Client: The target is the chaperone NapD from Burkholderiales: MTLPPTSGSSPPAELAPEIHIAGVLVHCRPAALARVERSVAALERAEPFQSSDDGKLVVVVESASSAGVVETIDAMRELPGVLDVSLVYQHAEPASSLEQEIDP

The starting nanobody, numbered sequentially, is: QVQLQESGGGLVQAGGSLRLSCAASGSTYLIVLMGWYRQAPGKQRELVAVIGLGEINYADSVKGRFTISRDNAKNTVYLQMDSLRPEDTAVYYCNAQTFPNLNEHYWGQGTQVTVSS

In silico complex, binder last:
Amino acid sequence: MTLPPTSGSSPPAELAPEIHIAGVLVHCRPAALARVERSVAALERAEPFQSSDDGKLVVVVESASSAGVVETIDAMRELPGVLDVSLVYQHAEPASSLEQEIDP
Amino acid sequence: QVQLQESGGGLVQAGGSLRLSCAASGSTYLIVLMGWYRQAPGKQRELVAVIGLGEINYADSVKGRFTISRDNAKNTVYLQMDSLRPEDTAVYYCNAQTFPNLNEHYWGQGTQVTVSS
Repeated sequence: MTLPPTSGSSPPAELAPEIHIAGVLVHCRPAALARVERSVAALERAEPFQSSDDGKLVVVVESASSAGVVETIDAMRELPGVLDVSLVYQHAEPASSLEQEIDP
Repeated sequence: QVQLQESGGGLVQAGGSLRLSCAASGSTYLIVLMGWYRQAPGKQRELVAVIGLGEINYADSVKGRFTISRDNAKNTVYLQMDSLRPEDTAVYYCNAQTFPNLNEHYWGQGTQVTVSS
């Protein structure tokens, strides 16, 4: 499931300088929260952000592509103890905007 | 909310190096994107580099010469600037974007970098 391209075995994608950020809500039973949080933290593209005692965990997912975000969400749905995974927020920082000037 | 403090600017000869630092404080949210922008006299502010939680992008004009990095425990971003050229002369601004409202940009006050030929 987690088969991202290895940087050492193929040429880097010179045309993929986007940063995709997703906010994801993971729901699990409260008793499983610690296990689920550890499992999410072990995923390559995910970082737990906040949790609540009622079994809700907010996870930030980051990838160079929207496909990587989807793959990570799918991986979270398969983790033991996870009841539901919902995409709450999505942001993309495209390569063309990285070269554009910004006034404060 | 988020307060950004740059340091490390100064005067350097062409071919030299500088390292900029920017520390973020006051945030109760996750700082997801941190970056460096620059503005030369008479020009618009432009992106230099941005770093997320693991992804990094650079402007073409600085690739291979500048390296961005971050220390998440300290909410600090660094810009190592090598092989400096006079055209790199600018005020360099730190930028942060927090989750969940990534459209909001937080800015430092800027630090001057001057590269003499």

Consultant: Every structure and outcome here is a computer prediction, with nothing measured in a lab.

Client: The first mutant has E to L at position 55 and N to D at position 57, in CDR2. What happens?

Consultant: E55 lies against the target's I19 and E62 to A64, while N57 hydrogen-bonds to the target's P17 backbone. Computed binding falls sharply. No reliable pose emerges, and neither replacement can be singled out.

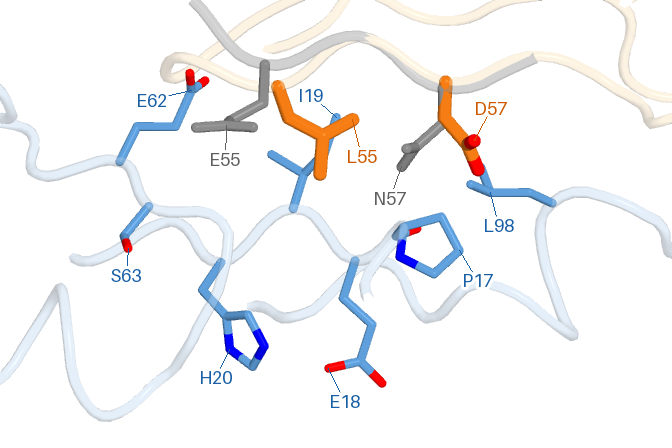
E to L at position 55 and N to D at position 57, overlaid on the parent pose near target P17, I19 and E62, with old side chains gray, new ones orange and target residues blue. The close-ups each come from a single predicted structure, whose polar contacts are dashed; the description keeps to bonds found in a majority of the models.

Client: What about I to V at position 56 with F to M at position 99?

Consultant: I56 grazes the target's I19; F99, in CDR3, covers its G23, F49, V58 and V60. Computed binding goes down. V56 has no lasting contact, and M99 gains target Y89 but leaves G23 and V58. A flat ring may fill that hydrophobic patch better.

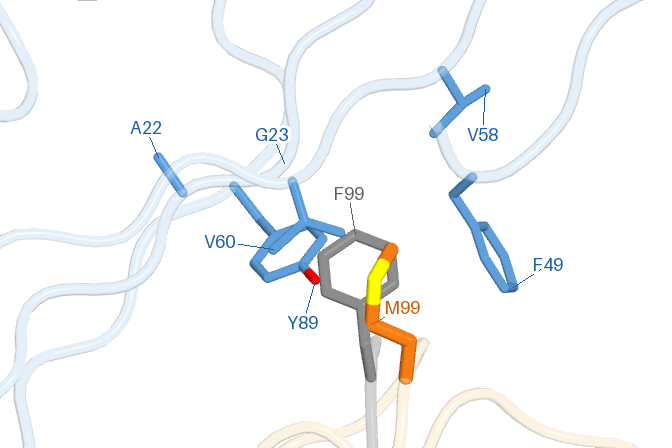
F to M at position 99, near target G23, F49 and V58.

Client: And Y to N at position 29, L to T at position 102 and N to V at position 103?

Consultant: Y29 and N103 only brush the target, whereas L102 rests on its I21, Y89 and H91. Computed binding drops steeply, leaving no dependable pose. Threonine may be too small and polar for that surface.

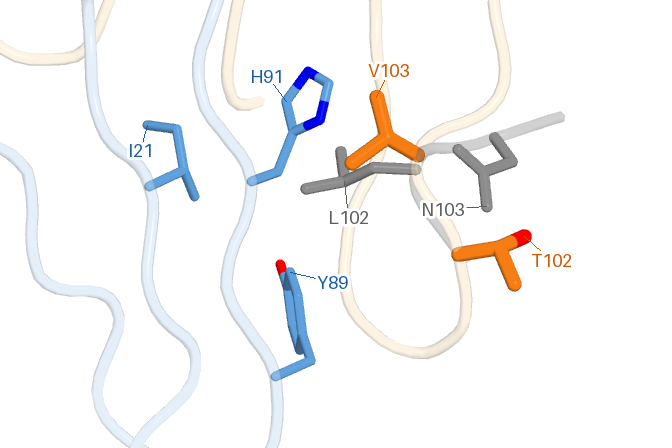
L to T at position 102 and N to V at position 103, near target I21, Y89 and H91.

Client: Next, L to K at position 30, L to F at position 33 and L to I at position 53?

Consultant: L30 touches the target's F49 and V60, L33 its I19, and L53 its V60 and E62. Computed binding goes far down, with placement uncertain. Charged lysine on a hydrophobic patch is one possible cause.

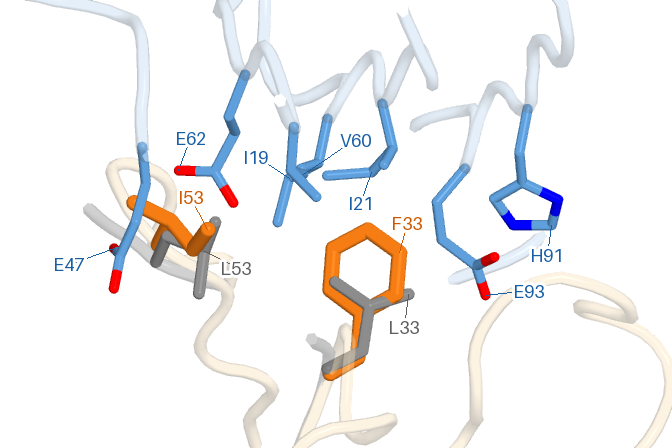
L to I at position 53 and L to F at position 33, overlaid on the parent pose near target I19, V60 and E62.

Client: How about Y to S at position 29 with L to Q at position 102?

Consultant: Y29 skims the target's F49; L102 sits on its I21, Y89 and H91. Computed binding declines, again without a trustworthy pose. Position 102 may need a hydrophobic residue, though both mutants changing it also alter position 29.

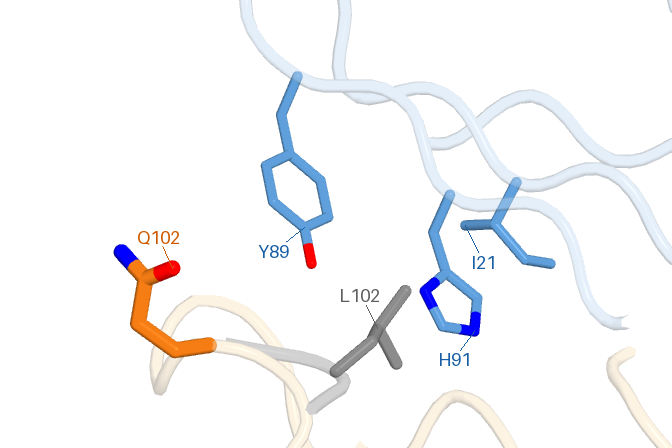
L to Q at position 102, overlaid on the parent pose near target I21, Y89 and H91.

Client: And Y to M at position 29 with E to L at position 55?

Consultant: Y29 has little contact, and E55 sits near the target's similarly charged E62. Computed binding goes up, making this the parent sequence. The pose shifts: L55 keeps the old contacts and adds target E14 and A16, while binder G54 and I56 pair backbones with E14. M29 makes no stable contact, so relieving charge repulsion is the likelier explanation.

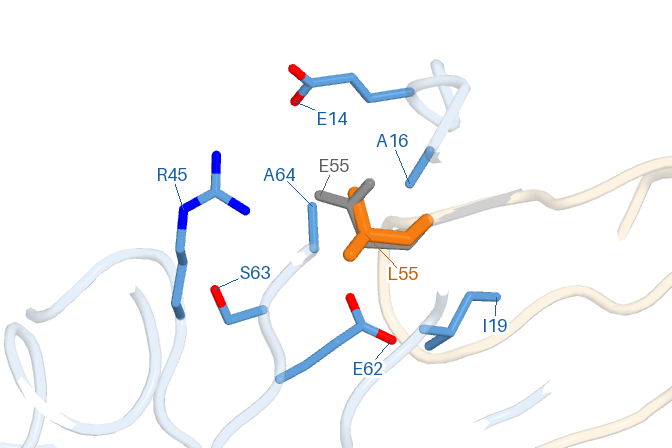
E to L at position 55, with the old binder overlaid on the new pose, near target E14, A16 and E62.

Client: What of L to R at position 55, N to M at position 57 and Y to W at position 58?

Consultant: L55 bridges the target's E14 loop and E62, N57 hydrogen-bonds to its A16 and P17 backbone, and Y58 touches its L15. There is a large fall in computed binding. The binder moves, M57 cannot make those side-chain bonds, W58 loses contact and the pairing with target E14 disappears. Releasing that loop probably matters.

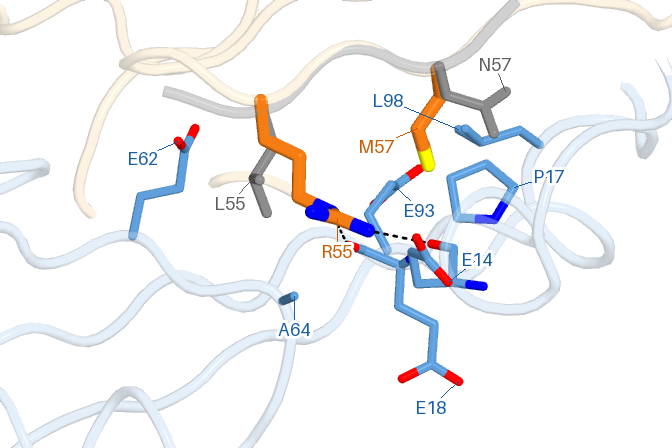
L to R at position 55 and N to M at position 57, with the old binder overlaid on the new pose, near target E14, P17 and E62.

Client: Now G to R at position 54, Q to R at position 97 and E to V at position 104?

Consultant: G54 makes backbone bonds to the target's E14 and E62, Q97 hydrogen-bonds to its H91 and E93, and E104 has no regular partner. Computed binding rises, and all three enter the parent sequence. R54 adds a salt bridge to target E14 and a bond to the E44 backbone, despite nearby R45. R97 pairs with target E93, and V104 stays free. Complementing the glutamates plausibly helps.

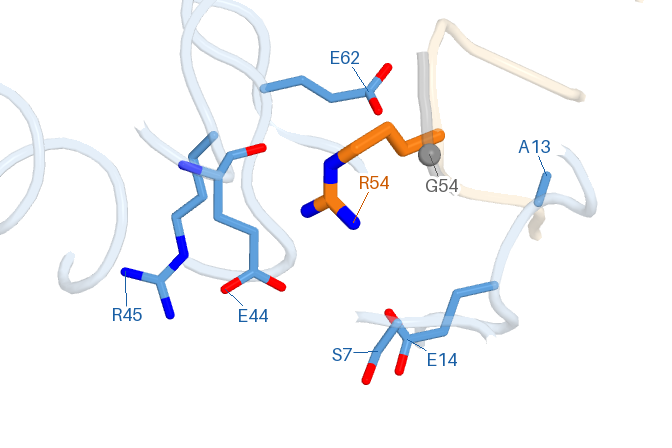
G to R at position 54, near target E14, E44 and R45.

Client: What about L to G at position 30 with N to D at position 57?

Consultant: L30 leans on the target's F49, and N57 holds its A16 and P17 backbone. Computed binding goes down. G30 hardly reaches F49, and D57 moves to target A95 in an altered pose. Aspartate lacks asparagine's hydrogen-bond-donating amide, which may explain the loss.

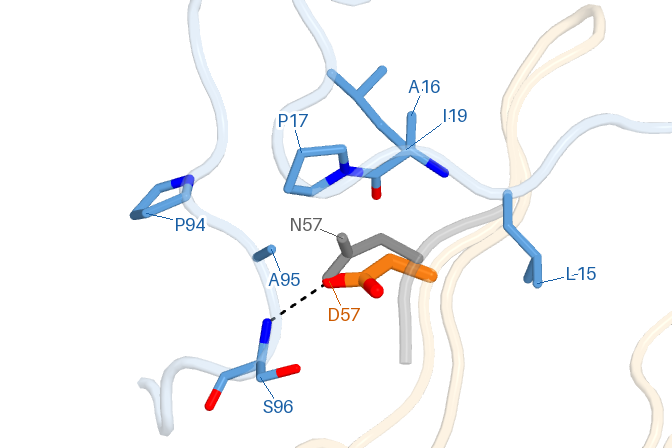
N to D at position 57, near target A16, P17 and A95.

Client: And L to G at position 30 with V to I at position 32?

Consultant: These CDR1 residues touch the target's F49 and I21, respectively. Computed binding is about level, so the parent sequence stays. I32 adds target V60, perhaps offsetting the lost leucine, or L30 may simply matter little.

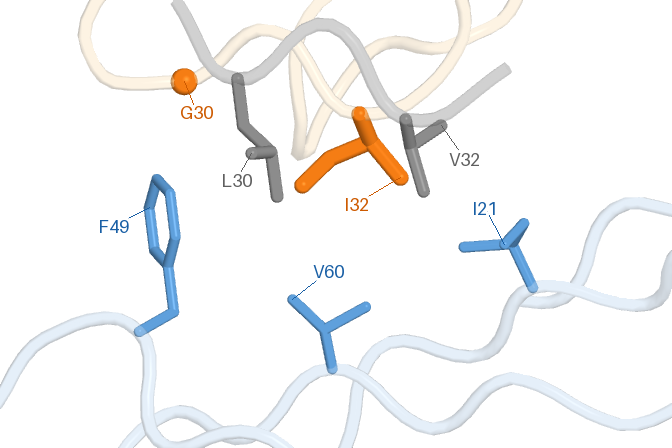
V to I at position 32 and L to G at position 30, near target I21, F49 and V60.

Client: Then V to I at position 32 with N to D at position 57?

Consultant: V32 meets the target's I21, and N57 bonds to its loop backbone. Computed binding plunges. I32 again adds target V60, but D57 only grazes A16 and P17. Since I32 is tolerated in the previous mutant, suspicion falls on the aspartate.

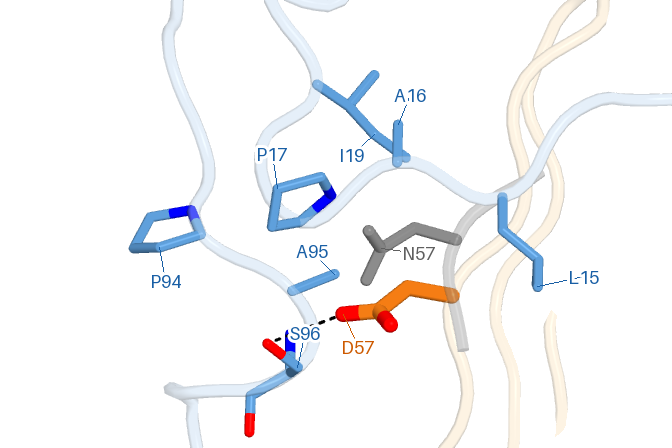
N to D at position 57, near target A16, P17 and I19.

Client: How about L to V at position 55, R to Y at position 97 and H to K at position 105?

Consultant: L55 nestles between the target's loop and strands, R97 pairs with its E93, and H105 has no consistent contact. Computed binding goes far down, with no credible pose. Shortening L55 and removing R97's charge could both contribute.

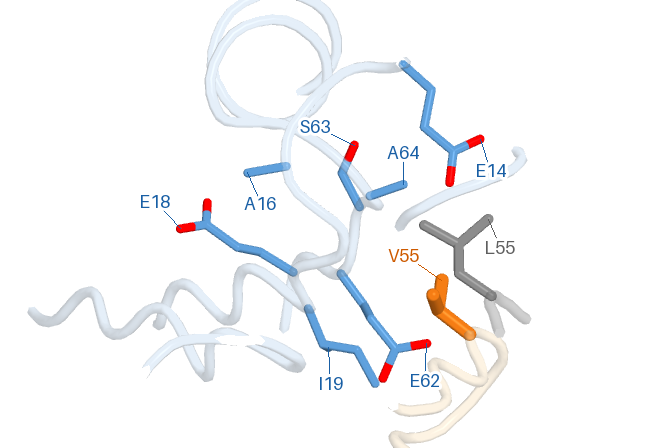
L to V at position 55, near target E14, A16 and I19.

Client: And L to I at position 53 with F to Y at position 99?

Consultant: L53 touches the target's V60 and E62; F99 fills the hydrophobic patch. Computed binding decreases. I53 keeps its contacts and adds target E47, whereas Y99 loses F49 and V60. The hydroxyl probably fits poorly there.

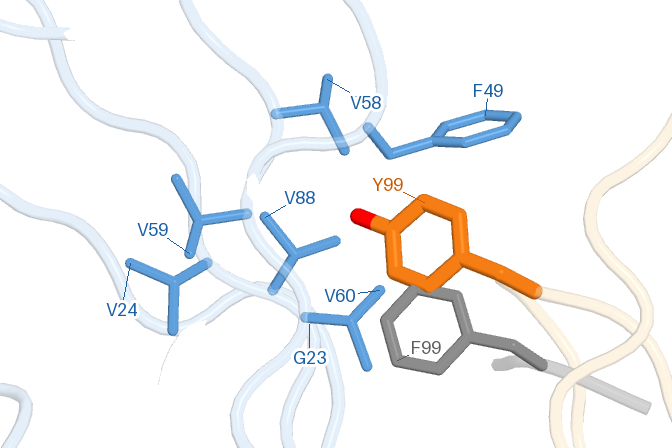
F to Y at position 99, near target F49, V58 and V60.

Client: What of R to F at position 54, I to T at position 56 and N to D at position 57?

Consultant: All three parent residues grip the target's loop from A13 to P17. Computed binding goes down. In a shifted pose, F54 lies on target E44 to A46 without the salt bridge, T56 detaches and D57 meets target A95. The weakened hold on the loop is probably responsible.

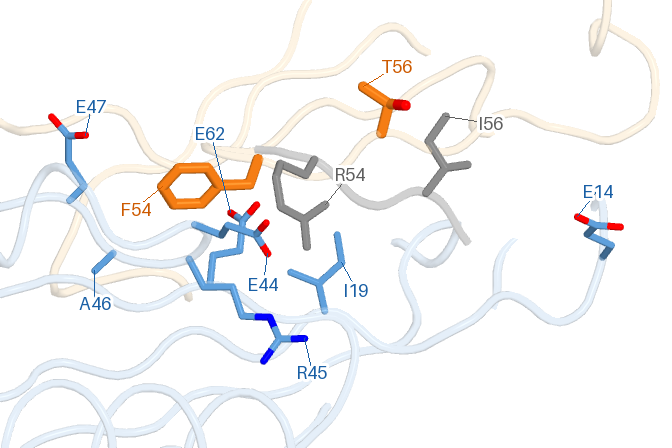
R to F at position 54 and I to T at position 56, near target E14, E44 and R45.

Client: Next, L to M at position 33, L to V at position 55 and F to H at position 99?

Consultant: L33 now touches the target's E93, L55 reaches its loop, and F99 covers its hydrophobic patch. Computed binding suffers a large drop. The binder shifts, and M33 meets target I21. V55 loses E14, A16 and A64, while H99 bonds to Y89 but abandons G23, V58 and V60. Reduced hydrophobic packing is a likely cause.

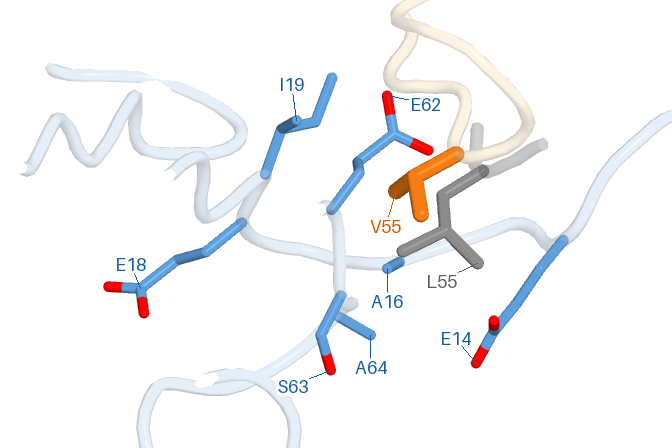
L to V at position 55, near target E14, A16 and A64.

Client: And G to F at position 52, N to R at position 57 and F to Y at position 99?

Consultant: G52 lies just within reach of the target's I19 and E62; N57 holds the loop and F99 the patch. Computed binding falls heavily, and the pose is unresolved. A ring at position 52 may crowd the interface, though both other positions also lose well-connected residues.

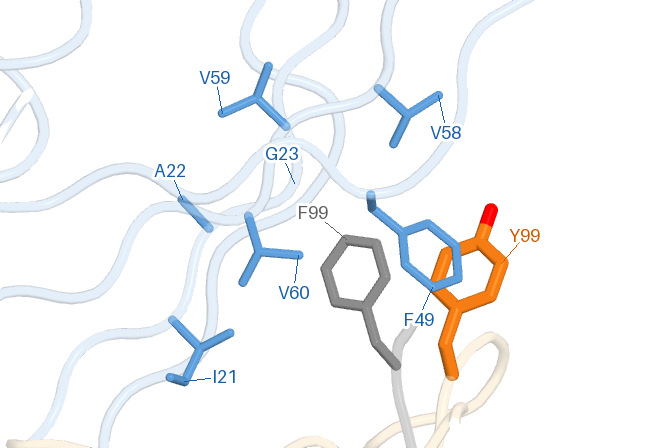
F to Y at position 99, overlaid on the parent pose near target G23, F49 and V60.

Client: What about G to D at position 52 with I to L at position 56?

Consultant: G52 sits near the target's E62, and I56 rests on its A13 and L15, pairing backbones with E14 and A16. Computed binding goes far down, without a convincing pose. Aspartate could add both crowding and repulsion.

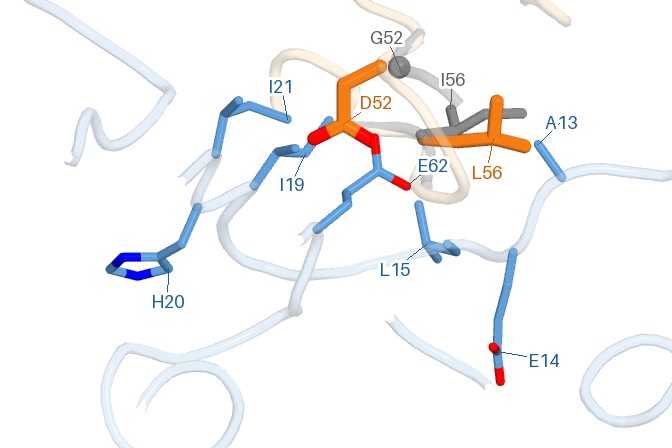
I to L at position 56 and G to D at position 52, overlaid on the parent pose near target L15, I19 and E62.

Client: Which design is best overall?

Consultant: The parent sequence carrying M29, R54, L55, R97 and V104. Its computed binding is far above the start's, with moderate confidence in the interface: QVQLQESGGGLVQAGGSLRLSCAASGSTMLIVLMGWYRQAPGKQRELVAVIGLRLINYADSVKGRFTISRDNAKNTVYLQMDSLRPEDTAVYYCNARTFPNLNVHYWGQGTQVTVSS

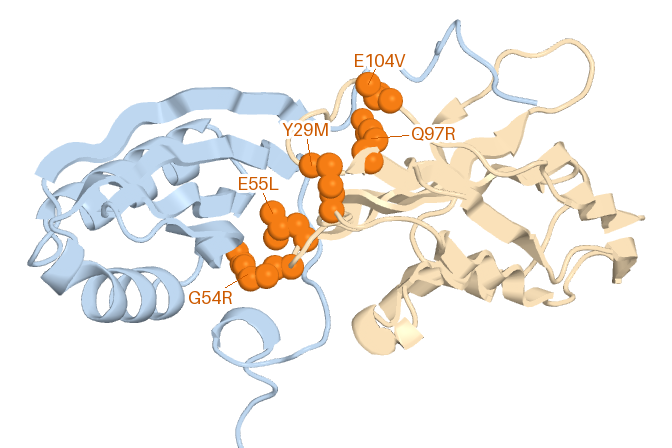
The final complex, with the target pale blue, the binder pale orange and side chains differing from the start as orange spheres.

Client: What does this target want from a binder?

Consultant: The predictions favor a CDR2 that holds the target's A13 to P17 loop against a backbone anchored at E62. That means leucine at binder position 55, isoleucine at 56 and asparagine's amide at 57. They also favor arginines at 54 and 97, facing target E14 and E93, and hydrophobic CDR3 contacts: F99 over target G23, F49, V58 and V60, and L102 on I21, Y89 and H91.

They disfavor acidic residues at 52, 55 and 57, bulk at 52, valine at 55, and polar replacements at 99 or 102. Because replacements always come in groups here, each single-position preference remains an inference.